# Nanobody contacts on a HicA family toxin

The target is a bacterial toxin of the HicA family, from a type II toxin-antitoxin system. The site spans several of its strands and an adjoining loop, and the binder is a 114-residue nanobody. All structures and binding outcomes described here come from computation rather than measurement.

Target sequence: MTSGLPVLSGRKVVRILEKFGWQVVRQSSSHIIMVKEGEAVTLSVPDHYEVAKGTLRSLIRSAGLTVEQFVSAI

Starting nanobody: QVQLQESGGGLVQAGGSLRLSCAASGSITDDTLVGWYRQAPGKQREFVAISTDERILYAGSVKGRFTISRDNAKNTVYLQMNSLEPEDTAVYYCNVFEDDVQYWGQGTQVTVSA

Predicted complex (target, then binder):
């Protein structure tokens, strides 16, 4: 479970991050930009049909989540 | 690389107002995400206001009292702070997010006395 991130689109990743309080502040043709109260980090989610697993792991870490926390909210 | 310099901080009594400015070394365009963050003693840095070409977002604690604005011709971002409270005491940081990189200024101290 912990090593097996599913294949997710950028828009699905955004929906999951919204469950953790992240908010979209800009959508461009290639990236969706998110912020959250209490966090200084800005997230940039690629708006791809399939987000690369390395990119997804980096986003999860930047969001202050463990992979287990993120996967539990899918 | 963008360099940012904040100014306009100081000591003000509760209920007062201050206007912060942030001069950017590079061009600010409609695509540039600009914002203000603050860090109070013993706390994590938190966002205060974010401005994009699509929306402006404020932290709940400052909504209705603070206004972010920008003057792209002058490469300057502003934060108008009204009805200041002691809990607003913090170092205020200008922030620019461009090409997946966050750029920070050195910060300006705002102190609100009771």
């Amino acid at each position: 479970m912990t090593s097996g991130l599913p294949v997710l689109s950028g828009r699905k990743v955004v929906r999951i991050l919204e469950k953790f309080g992240w908010q979209v502040v800009r959508q461009s043709s290639s990236h969706i930009i998110m912020v959250k109260e209490g966090e200084a980090v800005t997230l940039s989610v690629p708006d791809h049909y399939e987000v690369a697993k390395g990119t997804l792991r980096s986003l999860i870490r930047s969001a202050g989540l463990t992979v287990e926390q993120f996967v539990s909210a899918i | 690389q963008v360099q940012l310099q904040e100014s306009g901080g100081g000591l003000v009594q509760a209920g007062g107002s201050l206007r912060l400015s942030c001069a950017a070394s590079g061009s600010i365009t409609d695509d540039t995400l600009v914002g203000w963050y603050r860090q109070a003693p013993g706390k994590q840095r938190e966002f205060v206001a974010i401005s994009t070409d699509e929306r402006i977002l404020y932290a709940g604690s400052v909504k209705g009292r603070f206004t972010i604005s920008r003057d792209n011709a002058k490469n300057t971002v502003y934060l108008q702070m009204n009805s200041l409270e002691p809990e607003d005491t913090a170092v205020y940081y200008c922030n620019v997010f461009e090409d997946d990189v966050q750029y920070w200024g050195q910060g300006t101290q705002v102190t609100v006395s009771a």

Residues are numbered sequentially along each chain, not by an antibody scheme. In the starting model, the nanobody's CDR2 lies along target residues Gln23 to Gln27, CDR1 meets target Ile33, and CDR3 reaches target Thr42 and Ser44. The framework rests against the target loop around Glu37 and Ala40. Every replacement is made in the nanobody, and each round is compared with the baseline, the best design up to that point.

## The Gln27 backbone and the Thr42 region

Round 1 makes E54K/Q102I. In CDR2, Glu54 lies against target Arg26 and hydrogen-bonds to the backbone of target Gln27. In CDR3, Gln102 bonds to the backbone of target Ala40 and to both backbone and side chain of Thr42. The modelled interface deteriorates sharply, and the variant has no reliable placement on the target. Lysine brings a positive charge near an arginine, and isoleucine has no side-chain group for hydrogen bonding, so either could be responsible.

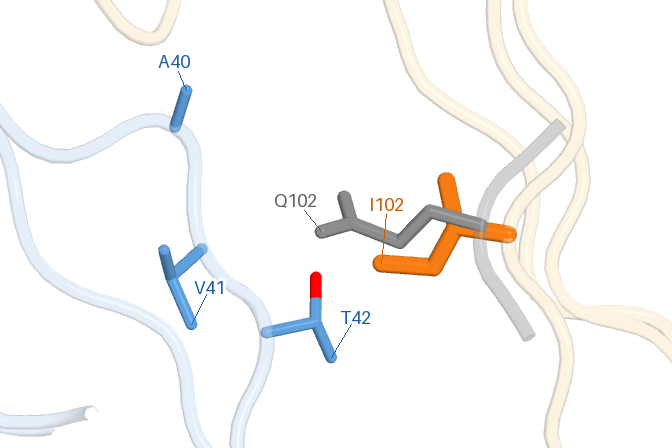
Q102I, overlaid on the starting pose, beside target Ala40, Val41 and Thr42, with the old side chain gray, the new one orange and target residues blue. Throughout, dashed lines are the polar contacts of just the one model drawn; only those that persist from model to model count as bonds in the text.

Round 2 tests E54Q, exchanging the acid that touches target Arg26 and Gln27 for an amide of the same size. The modelled interface improves, and this variant becomes the baseline. Gln54 keeps the same contacts, while neighboring Arg55 gains a hydrogen bond to target Gln23. A neutral amide, which can both donate and accept hydrogen bonds, may suit the target backbone better than a carboxylate.

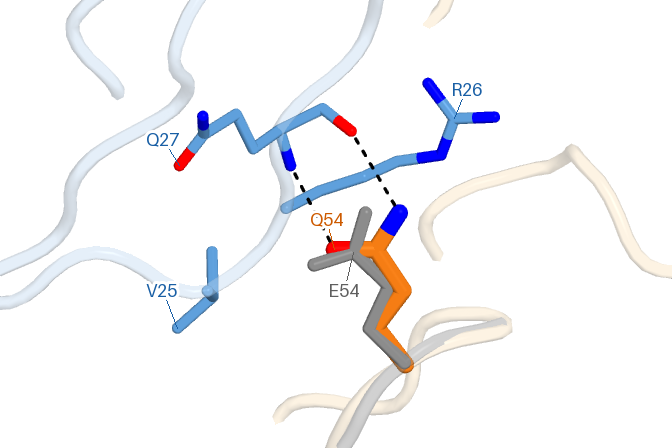
E54Q beside target Val25, Arg26 and Gln27.

In round 3, Q102S shortens the CDR3 residue that bonds to target Ala40 and Thr42 and leans on Val41. The modelled interface is essentially unchanged, so Gln102 stays. Serine only grazes Thr42, and in CDR1 the backbone of Asp31 picks up a bond to target Arg26. The glutamine's hydrogen bonds appear dispensable in this setting.

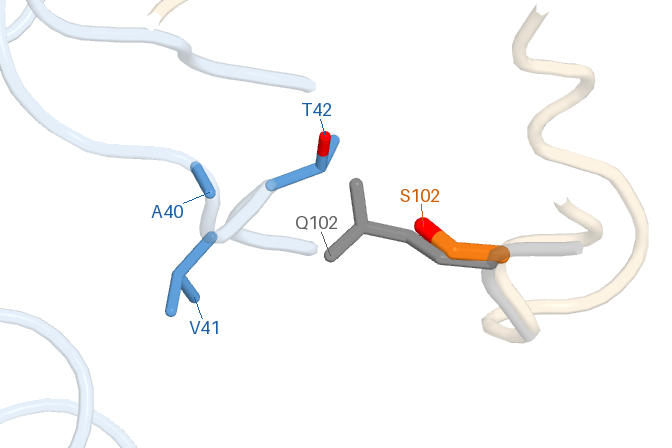
Q102S with target Ala40, Val41 and Thr42.

## CDR2 along the Gln23 to Gln27 strand

Round 4 combines T52V/D100E. Thr52 in CDR2 bonds to the backbone of target Val25 and sits against Val25 and Arg26, while Asp100 in CDR3 bonds to target Ser44. A large deterioration of the modelled interface follows, with no dependable pose. Valine has threonine's shape but lacks its hydroxyl, which makes a lost backbone bond a plausible cause. The longer acid at position 100 cannot be ruled out.

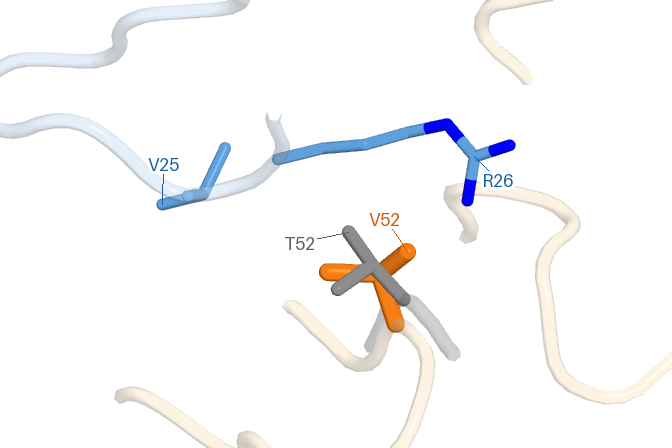
T52V next to target Val25 and Arg26.

Q54L, in round 5, places a hydrocarbon side chain where Gln54 contacts target Arg26 and the Gln27 backbone. This replacement alone makes the modelled interface deteriorate severely, leaving the nanobody's position uncertain. Glutamate and glutamine both support a bond to that backbone, so the position probably needs a polar tip as well as bulk.

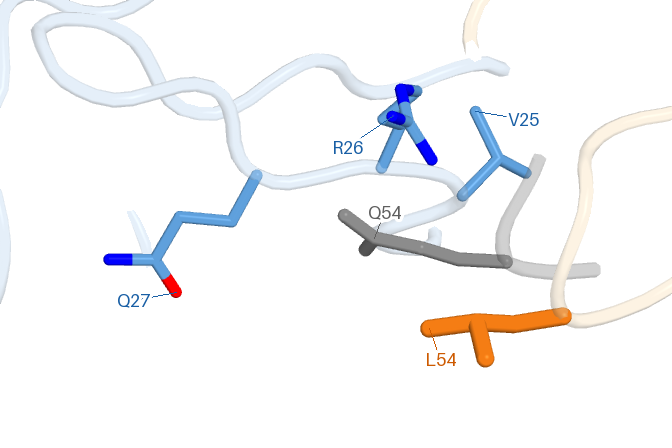
Q54L with target Val25, Arg26 and Gln27.

Round 6 applies T52S to the threonine that bonds to target Val25 and rests on Val25 and Arg26. The modelled interface holds level, and Thr52 is retained. Serine preserves the backbone bond and the Arg26 contact but gives up the packing against Val25. Nanobody Leu33 shifts its contact from target Ile33 to Val25, and Arg55 loses its bond to target Gln23. Together with round 4, this suggests that the hydroxyl matters more than the methyl group.

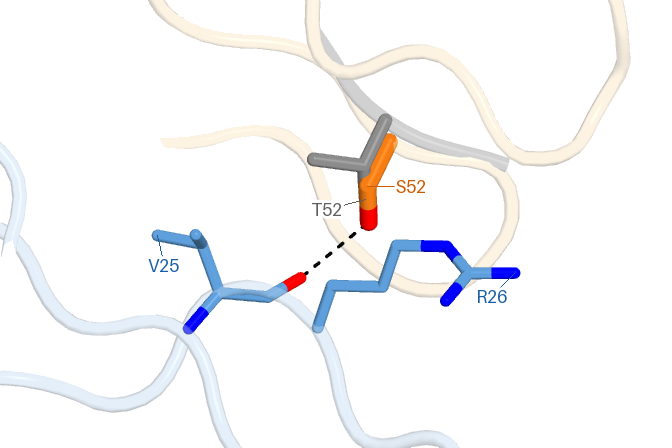
T52S beside target Val25 and Arg26.

Round 7 introduces L57V at a CDR2 residue that touches target Gln23 in the baseline. There is no appreciable change in the modelled interface, and leucine stays. Valine meets target Val25 instead, Gln54 adds packing against target Gln27, and the bond from Arg55 to Gln23 disappears. Either aliphatic side chain seems able to find a contact here.

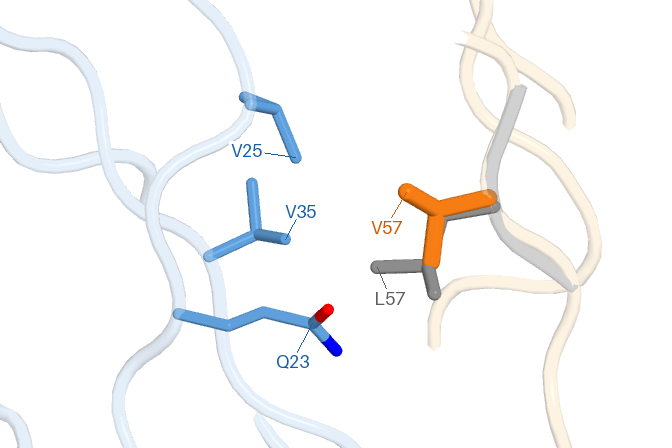
L57V among target Gln23, Val25 and Val35.

In round 8, R55K replaces the CDR2 arginine that bonds to target Gln23 and the backbone of Val24. The modelled interface neither improves nor deteriorates, so Arg55 remains. Lysine keeps the backbone bond and lies against target Val25, without bonding to Gln23. That bond therefore looks optional, which also makes it a weak explanation for the gain in round 2.

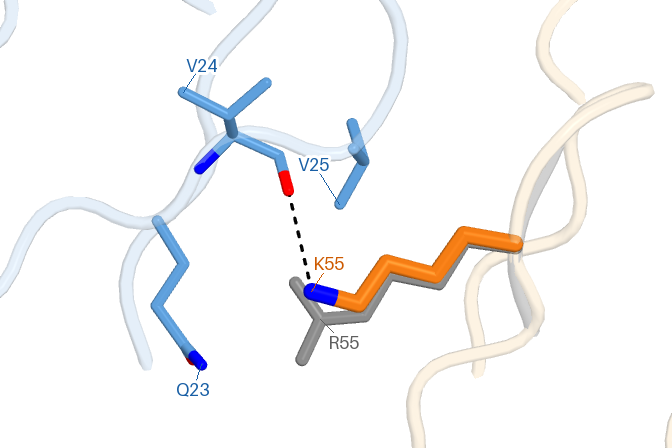
R55K along target Gln23, Val24 and Val25.

## The face around target Ile33 and Ser44

Round 9 pairs L33I/D100Q. The nanobody's Leu33, in CDR1, rests on the target's Ile33, and Asp100 bonds to target Ser44. Here the modelled interface improves, and both replacements enter the baseline. The new isoleucine touches target Arg26 as well as Ile33, while Gln100 keeps the Ser44 bond and extends to target His31. Broader contact at either position could account for the gain, and the round does not separate them.

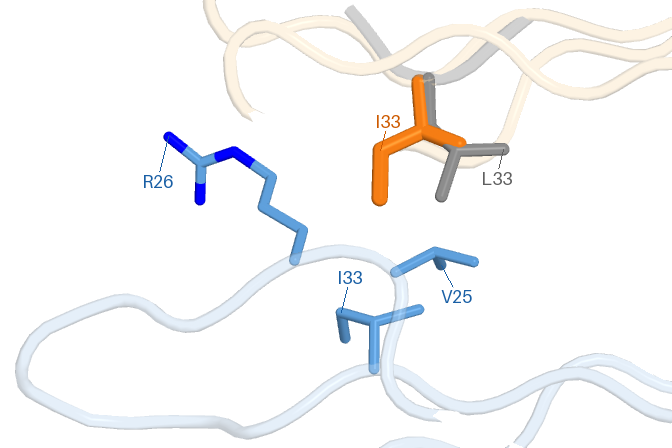
Nanobody L33I with target Val25, Arg26 and Ile33.

## Contacts near target Val25, Arg26 and Thr42

Round 10 tries L57V on the updated baseline, where Leu57 touches both target Gln23 and Val25. The modelled interface stays about the same, and the replacement is not adopted. Valine retains only the Val25 contact, and Arg55 again loses its bond to Gln23. Contact with Gln23 appears to contribute little.

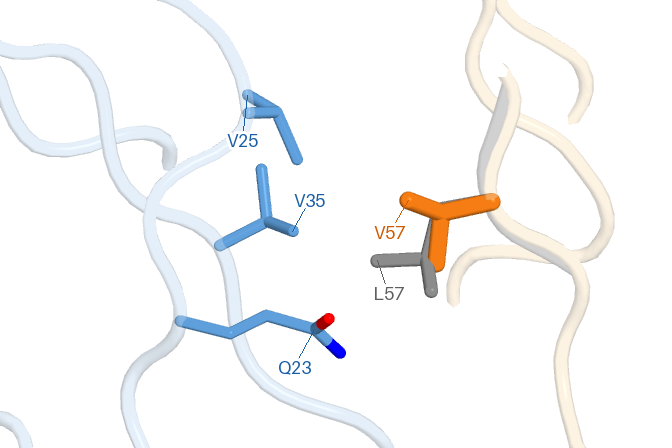
L57V near target Gln23, Val25 and Val35.

Round 11 makes Q54E/R55K. Gln54 contacts target Arg26 and the Gln27 backbone, and Arg55 contacts target Gln23, Val24 and Val25. The modelled interface deteriorates. Both backbone bonds survive, but position 55 no longer bonds to Gln23 and Leu57 loses contact with Val25. Because R55K alone was neutral in round 8, the return to glutamate is the likelier cause. This agrees with round 2, even though an acid might seem the natural neighbor for Arg26.

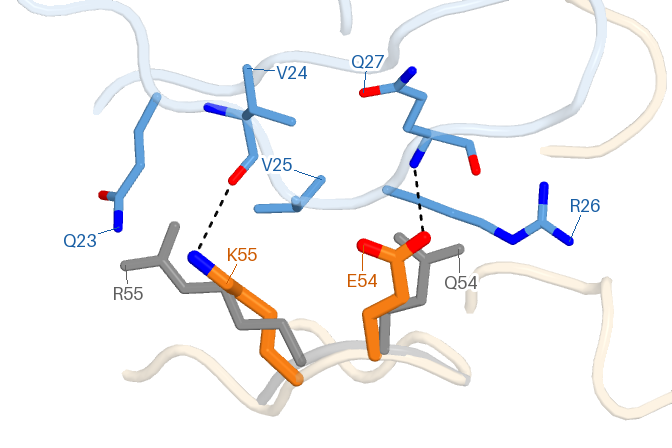
Q54E/R55K along the target strand from Gln23 to Gln27.

In round 12, D53Q removes the charge from Asp53, a CDR2 residue that forms a salt bridge with target Arg26. The result is a steep deterioration of the modelled interface. Gln53 hardly reaches the arginine, Arg55 loses its Gln23 bond, and a new bond from the nanobody's Asp31 backbone to Arg26 does not compensate. The short acid probably supplies both the charge and the geometry to hold Arg26. An amide is thus favored at position 54 but costly one residue earlier.

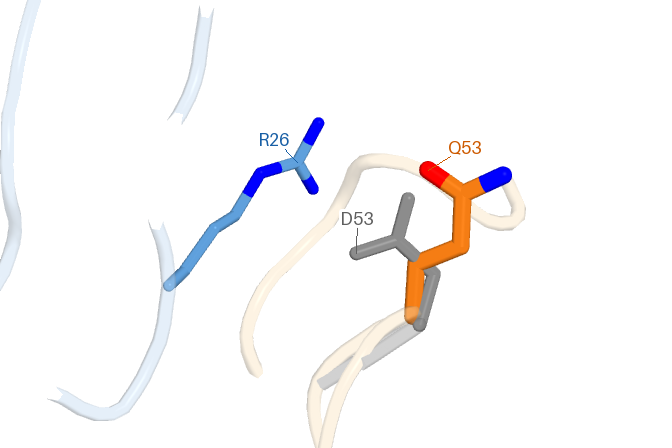
D53Q facing target Arg26.

Round 13 returns to CDR3 with Q102T, replacing the glutamine that contacts target Ala40, Val41 and Thr42. The modelled interface deteriorates, and Gln102 is kept. Threonine makes no persistent contact with the target, and Ile50 in CDR2 trades target Val35 for Val25. Lost hydrogen bonds cannot be the whole explanation, since serine lost them without penalty on an earlier baseline. Branching close to the backbone, shared by threonine and the isoleucine of round 1, may fit poorly here.

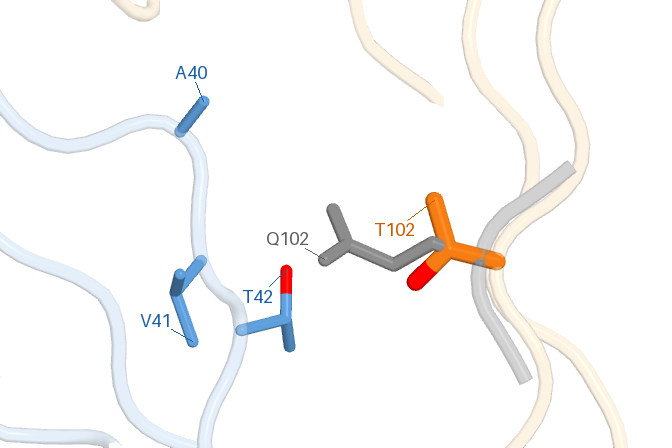
Q102T beside target Ala40, Val41 and Thr42.

Round 14 tests R55K alone on the current baseline, where Arg55 bonds to target Gln23 and the Val24 backbone and lies on Val25. No real difference appears in the modelled interface, and arginine stays. Lysine maintains the Val24 and Val25 contacts, and Gln100 gains a bond to target His31. Either long, basic side chain seems adequate, which further implicates Q54E in round 11.

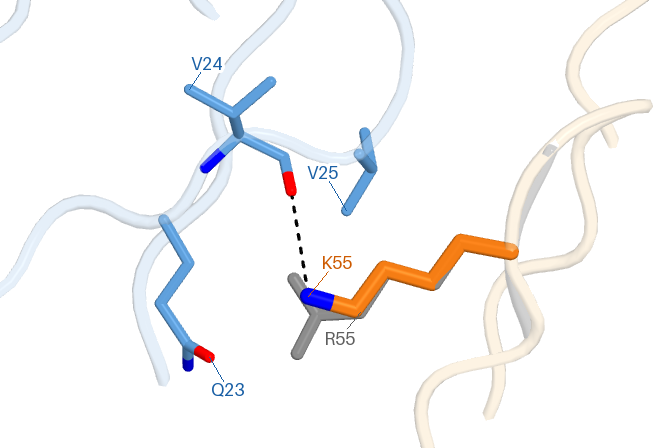
R55K with target Gln23, Val24 and Val25.

## CDR1 and the far end of CDR2

Round 15 combines D31N/Y58K. Asp31 in CDR1 forms a salt bridge with target Arg26, and Tyr58 in CDR2 only brushes target Glu37. The modelled interface is steady, and neither replacement is carried forward. Asn31 hydrogen-bonds to Arg26 and lies against it, while Lys58 remains marginal to Glu37 despite its opposite charge. Gln100 gains a bond to target His31, and Arg55 loses its bond to Gln23. Unless the two replacements offset each other, charge matters less at position 31 than at 53.

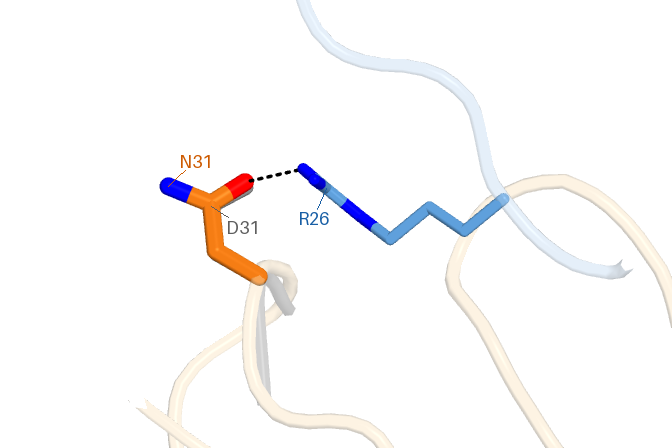
D31N next to target Arg26.

In round 16, I33T puts a smaller, polar residue in place of the CDR1 isoleucine that touches target Arg26 and Ile33. The modelled interface remains comparable, so isoleucine is retained. Threonine makes only faint contact with either residue, but Ile50 adds packing on target Val25 and Gln54 on target Gln27. These adjustments may make up for the loss, and close packing at position 33 does not appear essential.

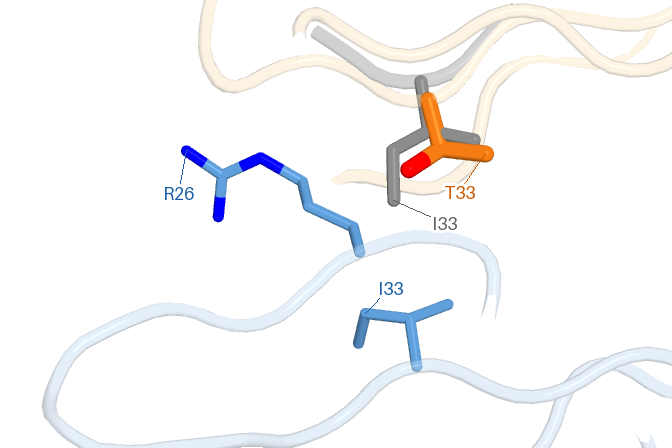
Nanobody I33T with target Arg26 and Ile33.

Round 17 makes T52I/L57H in CDR2. Thr52 bonds to the target's Val25 backbone and touches Arg26, and Leu57 rests on target Gln23 and Val25. The modelled interface deteriorates greatly, and no trustworthy pose emerges. As in round 4, position 52 has lost its hydroxyl, which supports a role for the backbone bond. However, a polar histidine ring beside Val25 could also be harmful.

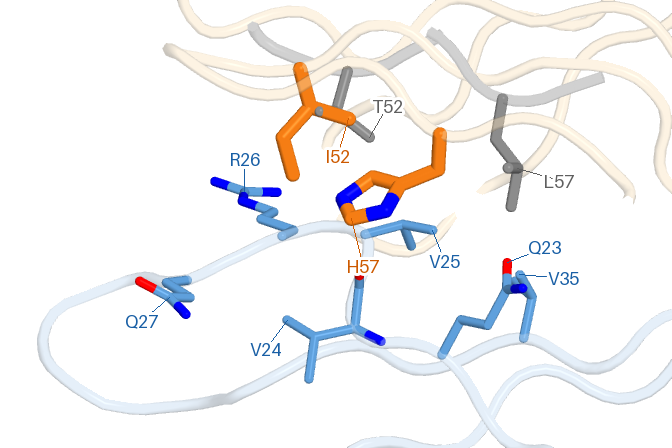
T52I/L57H with target Gln23 to Gln27 and Val35.

Round 18 introduces A59P at the end of CDR2, where Ala59 makes only glancing contact with target Glu37. The modelled interface improves, and the proline joins the baseline. Its ring packs against Glu37, and Ile50 gains contact with target Val25, although the backbone of Gly60 loses its hydrogen bond to Glu37. The added packing, perhaps with a stiffer local backbone, seems to outweigh that loss.

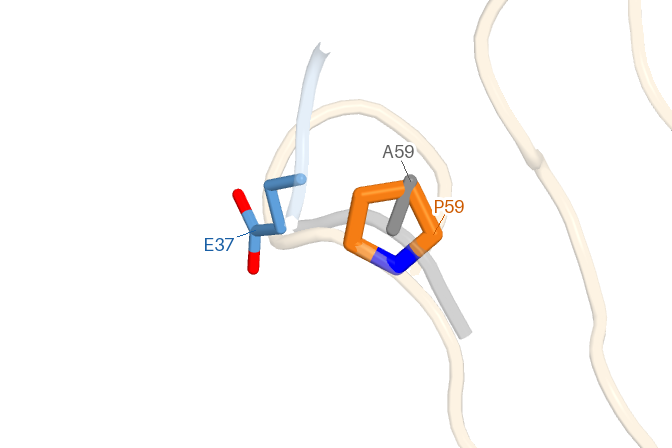
A59P beside target Glu37.

## The resulting complex

The best design overall is the round 18 variant, which carries L33I/E54Q/A59P/D100Q. Its modelled interface is greatly improved over the start and is predicted with confidence.

Final nanobody: QVQLQESGGGLVQAGGSLRLSCAASGSITDDTIVGWYRQAPGKQREFVAISTDQRILYPGSVKGRFTISRDNAKNTVYLQMNSLEPEDTAVYYCNVFEDQVQYWGQGTQVTVSA

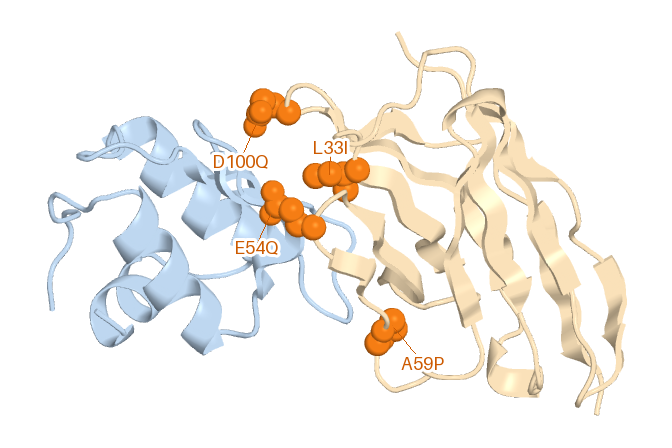
The whole final complex, with the target pale blue, the nanobody pale orange and side chains that differ from the start as orange spheres.

## What the target asks of a binder

The predictions favor a CDR2 that hydrogen-bonds to the target's backbone from Val24 to Gln27 and pairs an acid with Arg26. The clearest preferences are aspartate at nanobody position 53 and glutamine at 54. Position 52 appears to need a small hydroxyl side chain, threonine or serine. Position 55 accepts arginine or lysine, and position 57 leucine or valine.

Away from that strand, the predictions favor proline at 59 against target Glu37. Isoleucine at 33 and glutamine at 100 help as a pair, though threonine also serves at 33. Glutamine at 102 reaches target Ala40 and Thr42, and serine was tolerated there. Nanobody Tyr37, Arg45, Phe47, Ile50 and Phe97 provide further packing in the model but were never varied.

The predictions argue against glutamine at 53, leucine or a return to glutamate at 54, and threonine at 102. Valine or isoleucine at 52 is also best avoided, as is lysine at 54, although these were tried only alongside other replacements.